Fitting a nanobody to a core-binding domain

This site poses a problem of mixed chemistry. On a largely helical surface, acidic and basic side chains lie beside nonpolar ones, so a binder must cover the greasy parts without burying charges that have no partner. The target is a core-binding (CB) domain-containing protein from Hyphomicrobiales, possibly just one domain of it, and the binder is a nanobody. All structures and outcomes here are computed, and none has been confirmed by experiment.

Target sequence: MNQLATLSIYPAPVLVTAAGERAAYRFLEFFTAQIRNPNTRRAYAEAVGDFCSWMEARGLPSIAAVGSIHIAAYVEELGHTHSAPTVKQRLAAIRMMFN

Starting nanobody: EVQLVESGGGLVQTGDSLRLSCAASGSYSSLYDMAWFRQAPGKQRELVARVLFADVTDYADFAKVRFTISRDTAKQTVYLQMSSLRPEDTAVYYCAVKVLGTYYWGQGTQVTVSS

Computed backbone of the complex, before any changes:
């Protein structure tokens, strides 16, 4: 009998979370593009892009799943390869994502 | 983990235009930091242009006027439109993607500009 079929109904919270993630990415893109100082804009764009890649590498499915321990781990990792002012600037960009 | 394939190089004359393309593939669903570098004979590899998150761009001084970087995110492809080419633009042009501090490189495409 074909009773192995599983119901694949995605809950409404999952759909809302996916829409919230797309909105968060669009906000970050818009905010970044509006930064007037070109050096600041470049640094912010570098930071946000790198953090997004870091989230993907750790299997985080949504910006909403990021917590303070993830941010702390990322900042520590940056400190191995970047100067303290660079790390501080990237942390500021990431904190904007979760304000 | 990221593979890059450049195309569009060739032999052209001074004043010509050329468009380079670089298709990225691999294990990442999104790539945010893509660039073109070049290396002329006897010289070090140098940045030409970058495109970052939100399509923020950054150009070397020699490229600001004559070259335009762009990206098609759906195809994970980055382009370099080069215009008013000069013999000093002769180089191997490399596509690059930076992910988590690591650069991934293509094999390069030769651009030769004759006078």
């Amino acid at each position: 009998m074909n009773q192995l079929a599983t119901l694949s109904i995605y809950p409404a919270p999952v759909l809302v979370t996916a829409a919230g993630e797309r909105a968060a990415y669009r906000f970050l893109e818009f905010f970044t593009a509006q930064i007037r100082n070109p050096n600041t804009r470049r640094a912010y764009a570098e930071a946000v892009g790198d953090f997004c890649s870091w989230m993907e590498a750790r299997g985080l499915p949504s910006i909403a799943a990021v917590g303070s321990i993830h941010i702390a781990a990322y900042v520590e990792e940056l400190g191995h390869t970047h100067s303290a002012p660079t790390v501080k600037q990237r942390l500021a960009a990431i904190r904007m994502m979760f304000n | 983990e990221v593979q890059l394939v450049e195309s569009g190089g060739g032999l052209v004359q001074t004043g010509d235009s050329l468009r380079l393309s670089c298709a990225a593939s691999g294990s990442y669903s999104s790539l945010y930091d893509m660039a073109w570098f070049r290396q002329a004979p006897g010289k070090q590899r140098e940045l030409v242009a970058r495109v970052l998150f939100a399509d923020v761009t950054d150009y070397a001084d020699f490229a600001k006027v004559r070259f335009t970087i762009s990206r098609d995110t759906a195809k994970q492809t980055v382009y370099l439109q080069m215009s008013s080419l000069r013999p000093e633009d002769t180089a191997v042009y490399y596509c690059a993607v930076k992910v988590l501090g690591t650069y991934y490189w293509g094999q390069g495409t030769q651009v030769t500009v004759s006078s």

Numbering runs sequentially along each chain rather than by an antibody scheme, and every substitution is in the binder. At the start, its CDR1 loop hydrogen bonds to target Glu56 through Ser29. In CDR2, Leu52, Phe53 and Val56 gather around target Ala45, while Arg50 and Asp58 form salt bridges with target Glu46 and Arg42, respectively. In CDR3, Leu100 rests on target Ser53 and Trp54.

If we change aspartate 33 to asparagine and alanine 54 to leucine, the binder is predicted to bind better. Asp33 has no steady contact, whereas Asn33 hydrogen bonds to the backbone of target Glu46. Ala54 only grazes target Thr32, but Leu54 reaches the nonpolar Ala12, Leu28 and Phe31. The pose also shifts, giving binder Leu100 a backbone hydrogen bond to target Asp50. Removing a charge near an acid and covering a greasy patch could both help. This mutant becomes the best design so far.

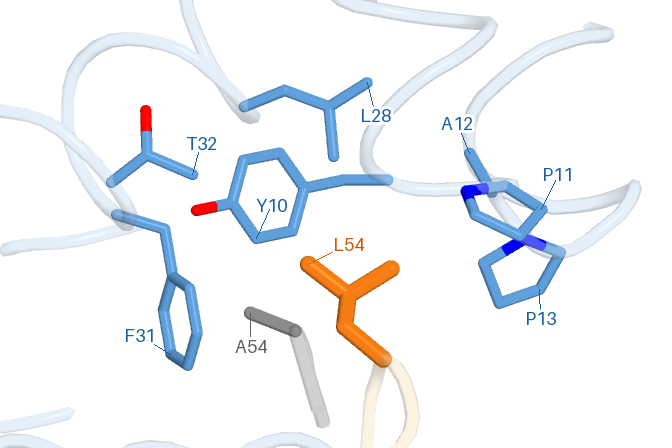
Alanine 54 to leucine near target Ala12, Leu28 and Phe31, with the old side chain gray, the new one orange and target residues blue. Throughout, dashed lines are the polar contacts of just the one model drawn; a bond that most other predictions lack is treated as absent in the text.

For the binder carrying lysine 98 to tyrosine, predicted association is favored over the best design so far. Lys98 pairs with target Glu46 but sits near the like charge of Arg90. Tyr98 instead lies against target Asp50 and Arg90 and hydrogen bonds to His82 and Arg90, plausibly replacing repulsion with a fit. It is carried forward.

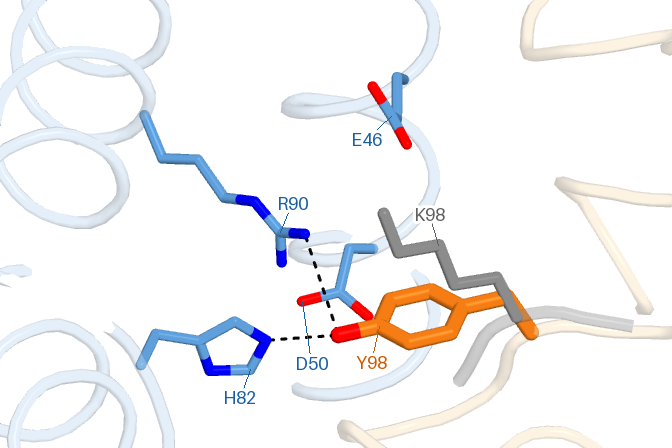
Lysine 98 to tyrosine, with target Glu46, Asp50, His82 and Arg90.

Checked computationally, leucine 100 to threonine looks like a wash. Both residues touch target Trp54 and hydrogen bond to Asp50 through the backbone, which needs no particular side chain. Leucine stays.

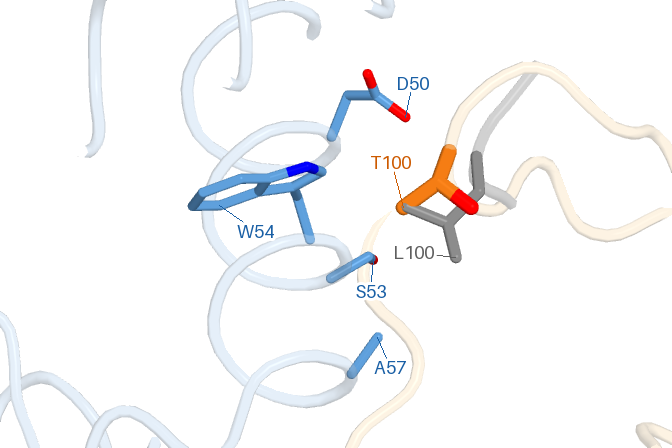
Leucine 100 to threonine, with target Asp50 and Trp54.

Per the model, binding after leucine 52 to histidine, leucine 54 to valine and threonine 102 to arginine moves sharply downward. His52 loses target Arg42, the shorter Val54 loses Leu28, and binder Arg50 loses its salt bridge. Position 102 makes no steady contact either way, so the CDR2 substitutions are the likelier culprits.

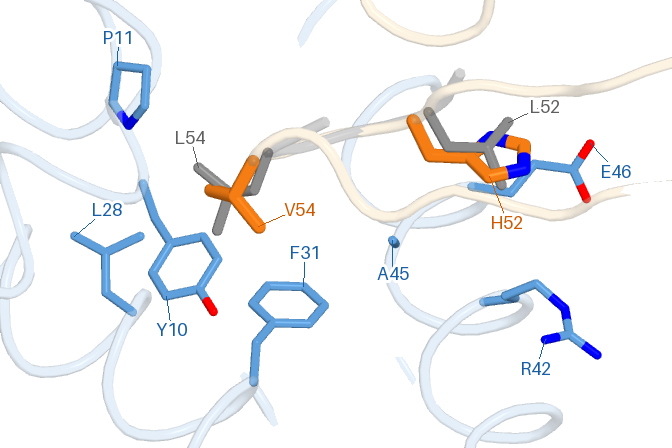
Leucine 54 to valine and leucine 52 to histidine, with target Leu28, Phe31, Arg42 and Glu46.

Engineered into the best design so far, tyrosine 28 to threonine and tyrosine 98 to lysine roughly preserve predicted binding. Position 28 gives up only a glancing contact, Lys98 returns between target Glu46 and Arg90, and binder Ser29 loses its hydrogen bonds to target Glu56. The contacts do not explain why undoing an earlier gain costs so little, so tyrosine's advantage may depend on context. Neither substitution is kept.

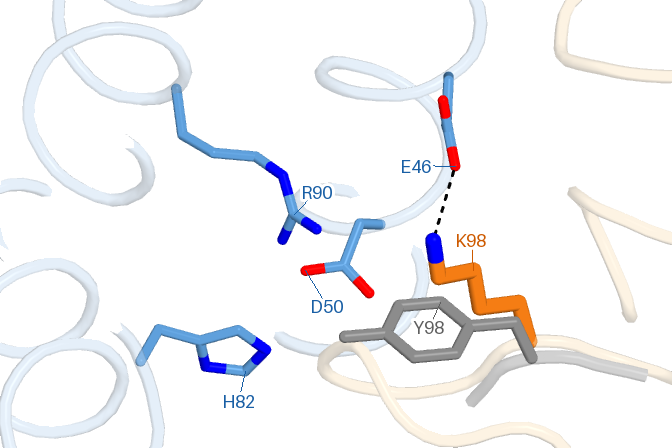
Tyrosine 98 to lysine, with target Glu46, His82 and Arg90.

With leucine 52 to tyrosine, the binder is expected to bind worse. Leu52 fits against target Arg42, Ala45 and Glu46. The ring loses Arg42, and the salt bridge from binder Arg50 disappears too, suggesting that extra bulk here disturbs the neighbors.

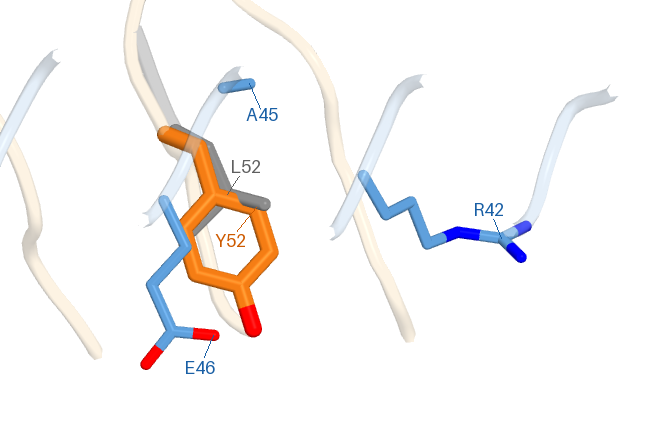
Leucine 52 to tyrosine, with target Arg42, Ala45 and Glu46.

For the mutant with tyrosine 32 to leucine, leucine 52 to histidine and threonine 57 to tyrosine, predicted association is strongly disfavored. No reliable complex emerges, so there are no new contacts to read. Tyr32 normally covers target Pro13, Gly49, Cys52 and Ser53, while Thr57 is peripheral. Altering both Tyr32 and Leu52 may remove too much packing.

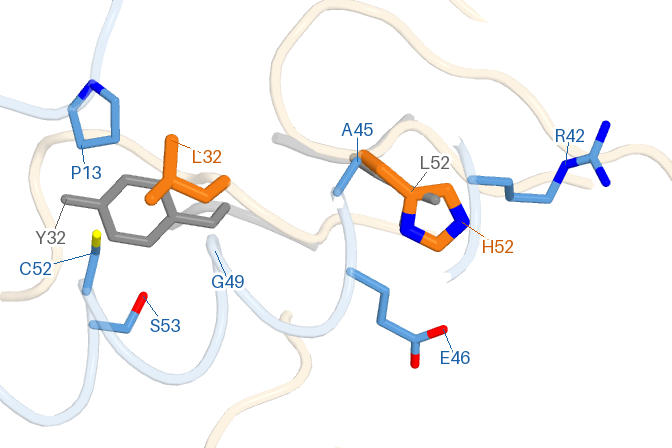
Tyrosine 32 to leucine and leucine 52 to histidine, with target Pro13, Ala45, Gly49 and Cys52.

In the calculation, tyrosine 28 to leucine with serine 30 to aspartate makes little difference. Leu28 settles against target Glu56, and Asp30 keeps serine's backbone hydrogen bond to that residue while bringing a like charge close. Small effects may cancel, and the pair is set aside.

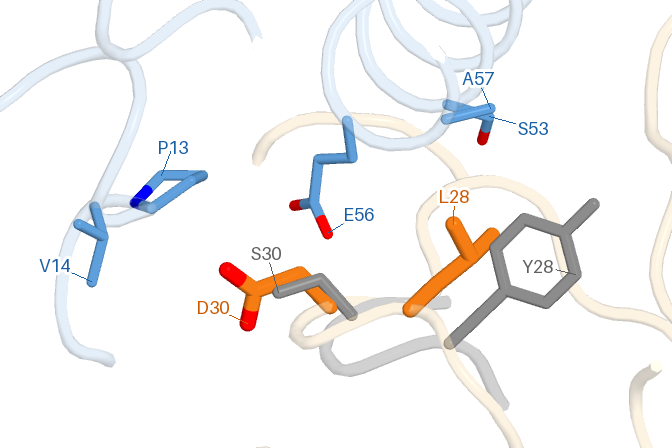
Serine 30 to aspartate and tyrosine 28 to leucine, with target Ser53 and Glu56.

After serine 29 to alanine, leucine 54 to valine and tyrosine 98 to lysine, modelled binding moves downward. Ala29 loses the hydrogen bonds to target Glu56, Val54 falls short of Leu28, and Lys98 again approaches Arg90. An earlier mutant tolerates both Lys98 and the loss of those bonds, which points tentatively to valine.

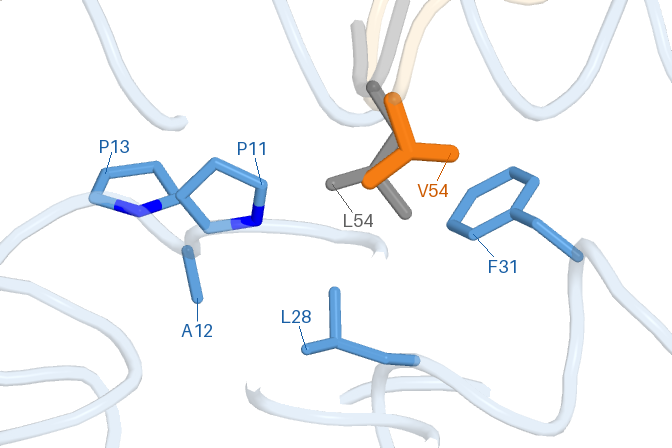
Leucine 54 to valine, with target Leu28 and Phe31.

Introduced together, leucine 52 to serine, tyrosine 98 to leucine and leucine 100 to valine greatly loosen predicted binding. The model cannot place this mutant with confidence. Serine offers little surface to target Ala45, and Leu98 lacks the hydroxyl to bond with His82 and Arg90, but the effects cannot be separated.

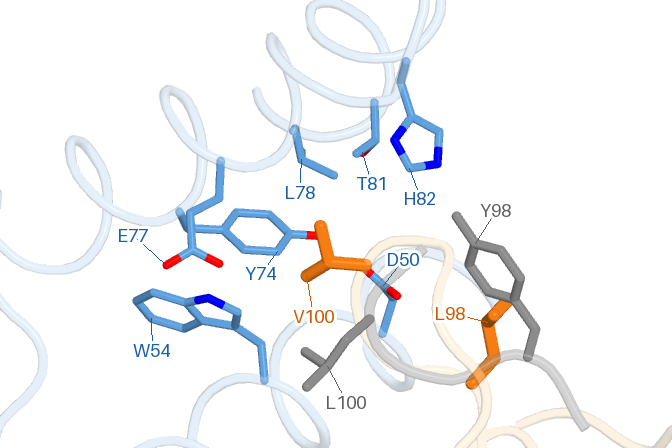
Leucine 100 to valine and tyrosine 98 to leucine, with target Asp50, Trp54 and His82.

If we change asparagine 33 to phenylalanine, leucine 54 to glycine and tyrosine 98 to lysine, the binder is predicted to bind far worse. Phe33 loses the hydrogen bond to target Glu46, Gly54 abandons Leu28 and Phe31, and Lys98 trades tyrosine's contacts for a salt bridge to Glu46. Backbone hydrogen bonds from binder Ser30 and Leu100 also vanish, suggesting widespread loosening.

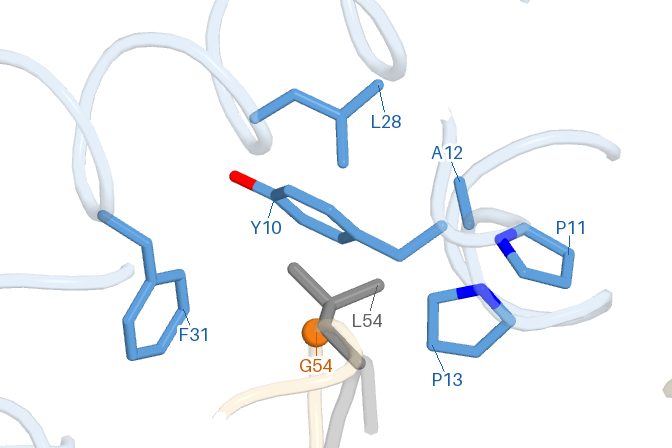
Leucine 54 to glycine, with target Tyr10, Leu28 and Phe31.

With arginine 50 to asparagine and leucine 52 to isoleucine, computed association is heavily disfavored, and no dependable pose appears. Asparagine cannot form the salt bridge to target Glu46, and isoleucine branches nearer the backbone than leucine does. Either could be responsible.

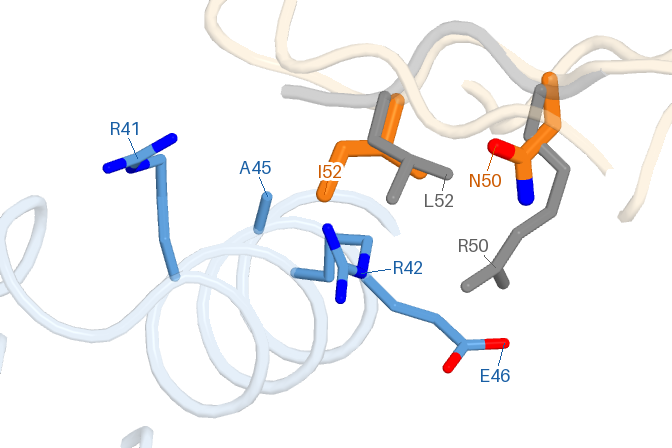
Leucine 52 to isoleucine and arginine 50 to asparagine, laid onto the earlier design's pose beside target Arg42, Ala45 and Glu46.

Checked in the model, asparagine 33 to lysine, valine 56 to aspartate and leucine 100 to methionine look like a large downgrade. The binding geometry is again uncertain. Val56 normally nestles among target Phe31, Arg41, Arg42 and Ala45, where burying a carboxylate may be costly despite the arginines, though the other substitutions could contribute.

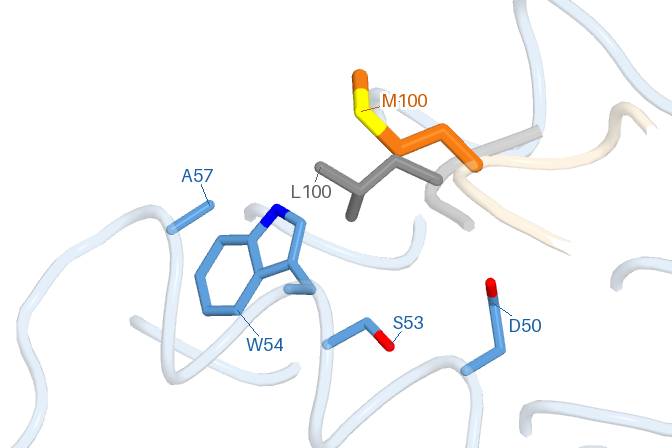
Leucine 100 to methionine, laid onto the earlier design's pose beside target Asp50 and Trp54.

Following tyrosine 28 to glutamine, serine 30 to alanine and leucine 52 to glutamine, predicted binding falls steeply, leaving no trustworthy pose. Positions 28 and 30 tolerate other replacements, so suspicion falls on putting a polar amide against target Ala45.

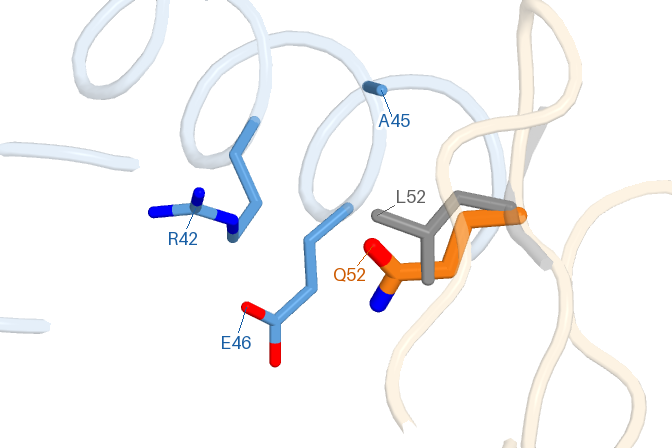
Leucine 52 to glutamine, with target Arg42, Ala45 and Glu46.

Built into the best design so far, tyrosine 32 to tryptophan and phenylalanine 53 to tyrosine greatly weaken modelled binding. Trp32 keeps tyrosine's packing and hydrogen bonds to target Glu56, though binder Ser29 and Ser30 lose their bonds to it. Tyr53 loses target Val16, Phe31, Gly49 and Cys52, perhaps because this nonpolar pocket accommodates a hydroxyl poorly.

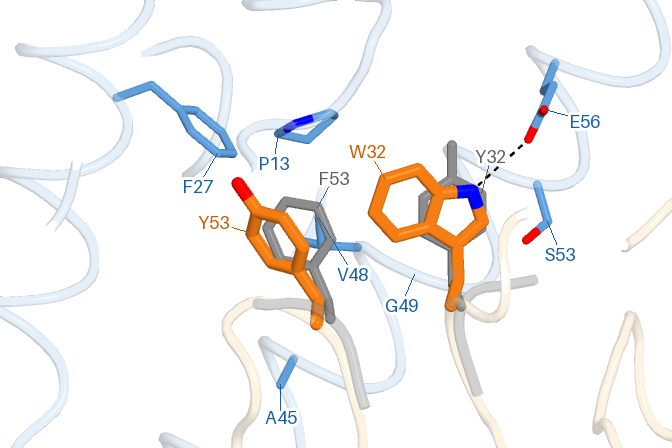
Phenylalanine 53 to tyrosine and tyrosine 32 to tryptophan, with target Pro13, Phe27, Val48 and Glu56.

Given arginine 50 to leucine and phenylalanine 53 to tyrosine, the binder is expected to bind much worse. Leu50 forfeits the salt bridge to target Glu46, and Tyr53 again loses Val16, Gly49 and Cys52. That repetition strengthens the case against the hydroxyl without isolating it.

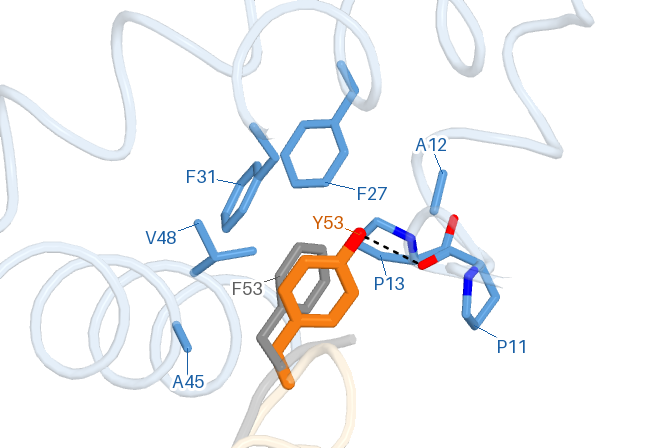
Phenylalanine 53 to tyrosine, with target Pro13, Phe27, Phe31 and Val48.

For the binder carrying leucine 52 to serine, predicted association is strongly disfavored, with no credible complex. Leucine's packing against target Arg42, Ala45 and Glu46 appears central, since this substitution alone could account for the earlier triple mutant containing it.

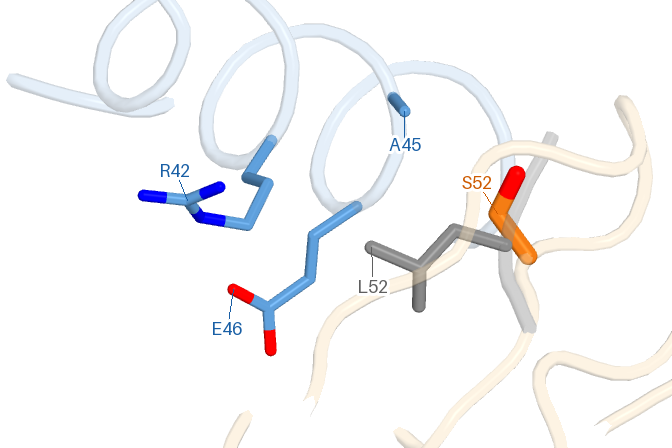
Leucine 52 to serine, laid onto the earlier design's pose beside target Arg42, Ala45 and Glu46.

Tested computationally, asparagine 33 to isoleucine, valine 99 to glutamine and leucine 100 to isoleucine look like an upgrade. Ile33 exchanges a hydrogen bond for packing against target Glu46 and Asp50. Ile100 keeps the backbone bond and Trp54 contact while adding Ser53 and Glu77. Position 99 remains marginal, and binder Ser29 now touches target Glu56 without hydrogen bonding. Broader packing probably helps, though no single substitution can take the credit. All three are kept.

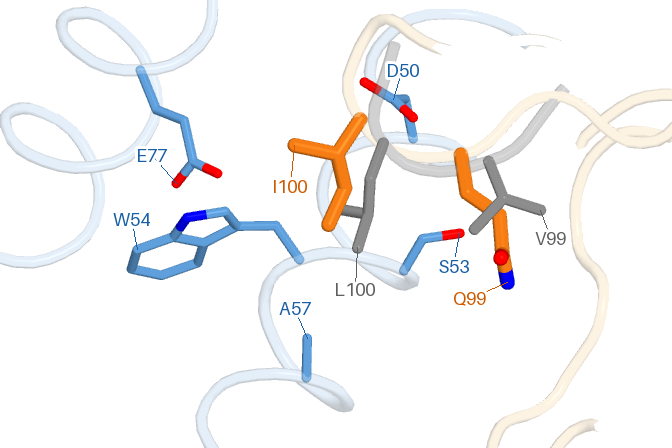
Leucine 100 to isoleucine and valine 99 to glutamine, with target Asp50, Ser53, Trp54 and Glu77.

This mutant is the best overall, with a confidently modelled interface and far better predicted binding than the start. It differs from the start by Ile33, Leu54, Tyr98, Gln99 and Ile100.

Final nanobody: EVQLVESGGGLVQTGDSLRLSCAASGSYSSLYIMAWFRQAPGKQRELVARVLFLDVTDYADFAKVRFTISRDTAKQTVYLQMSSLRPEDTAVYYCAVYQIGTYYWGQGTQVTVSS

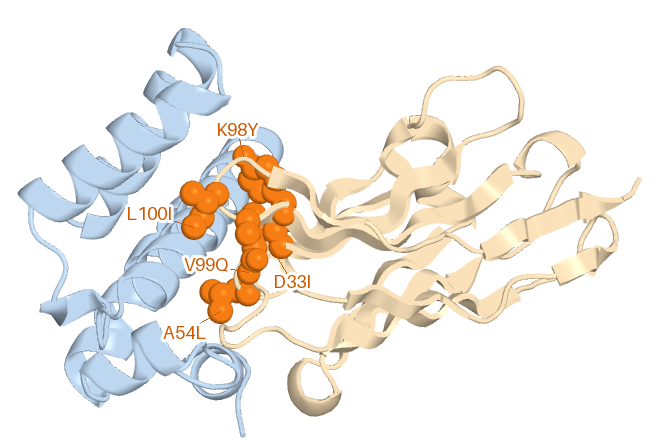
The whole final complex, with the target pale blue, the binder pale orange and side chains that differ from the start as orange spheres.

The predictions favor a nonpolar CDR2 core: leucine at 52 against target Ala45, phenylalanine at 53 in the pocket lined by Val16, Phe27 and Val48, a leucine at 54 long enough to reach Leu28, and valine at 56. Beside it, they favor keeping binder Arg50 and Asp58 paired with target Glu46 and Arg42, although Asp58 is never varied. Tyr32 supplies broad packing, and Tyr98 suits target His82 and Arg90, if not decisively in every context. Isoleucines at 33 and 100 work well in combination near target Asp50, while positions 28 and 30 appear forgiving.

The clearest thing to avoid is serine or tyrosine at 52, and no other replacement there appears in a favored mutant. On evidence from combined substitutions, the predictions also discourage shrinking Leu54, adding a hydroxyl at 53, placing a charge at 56 and giving up Arg50.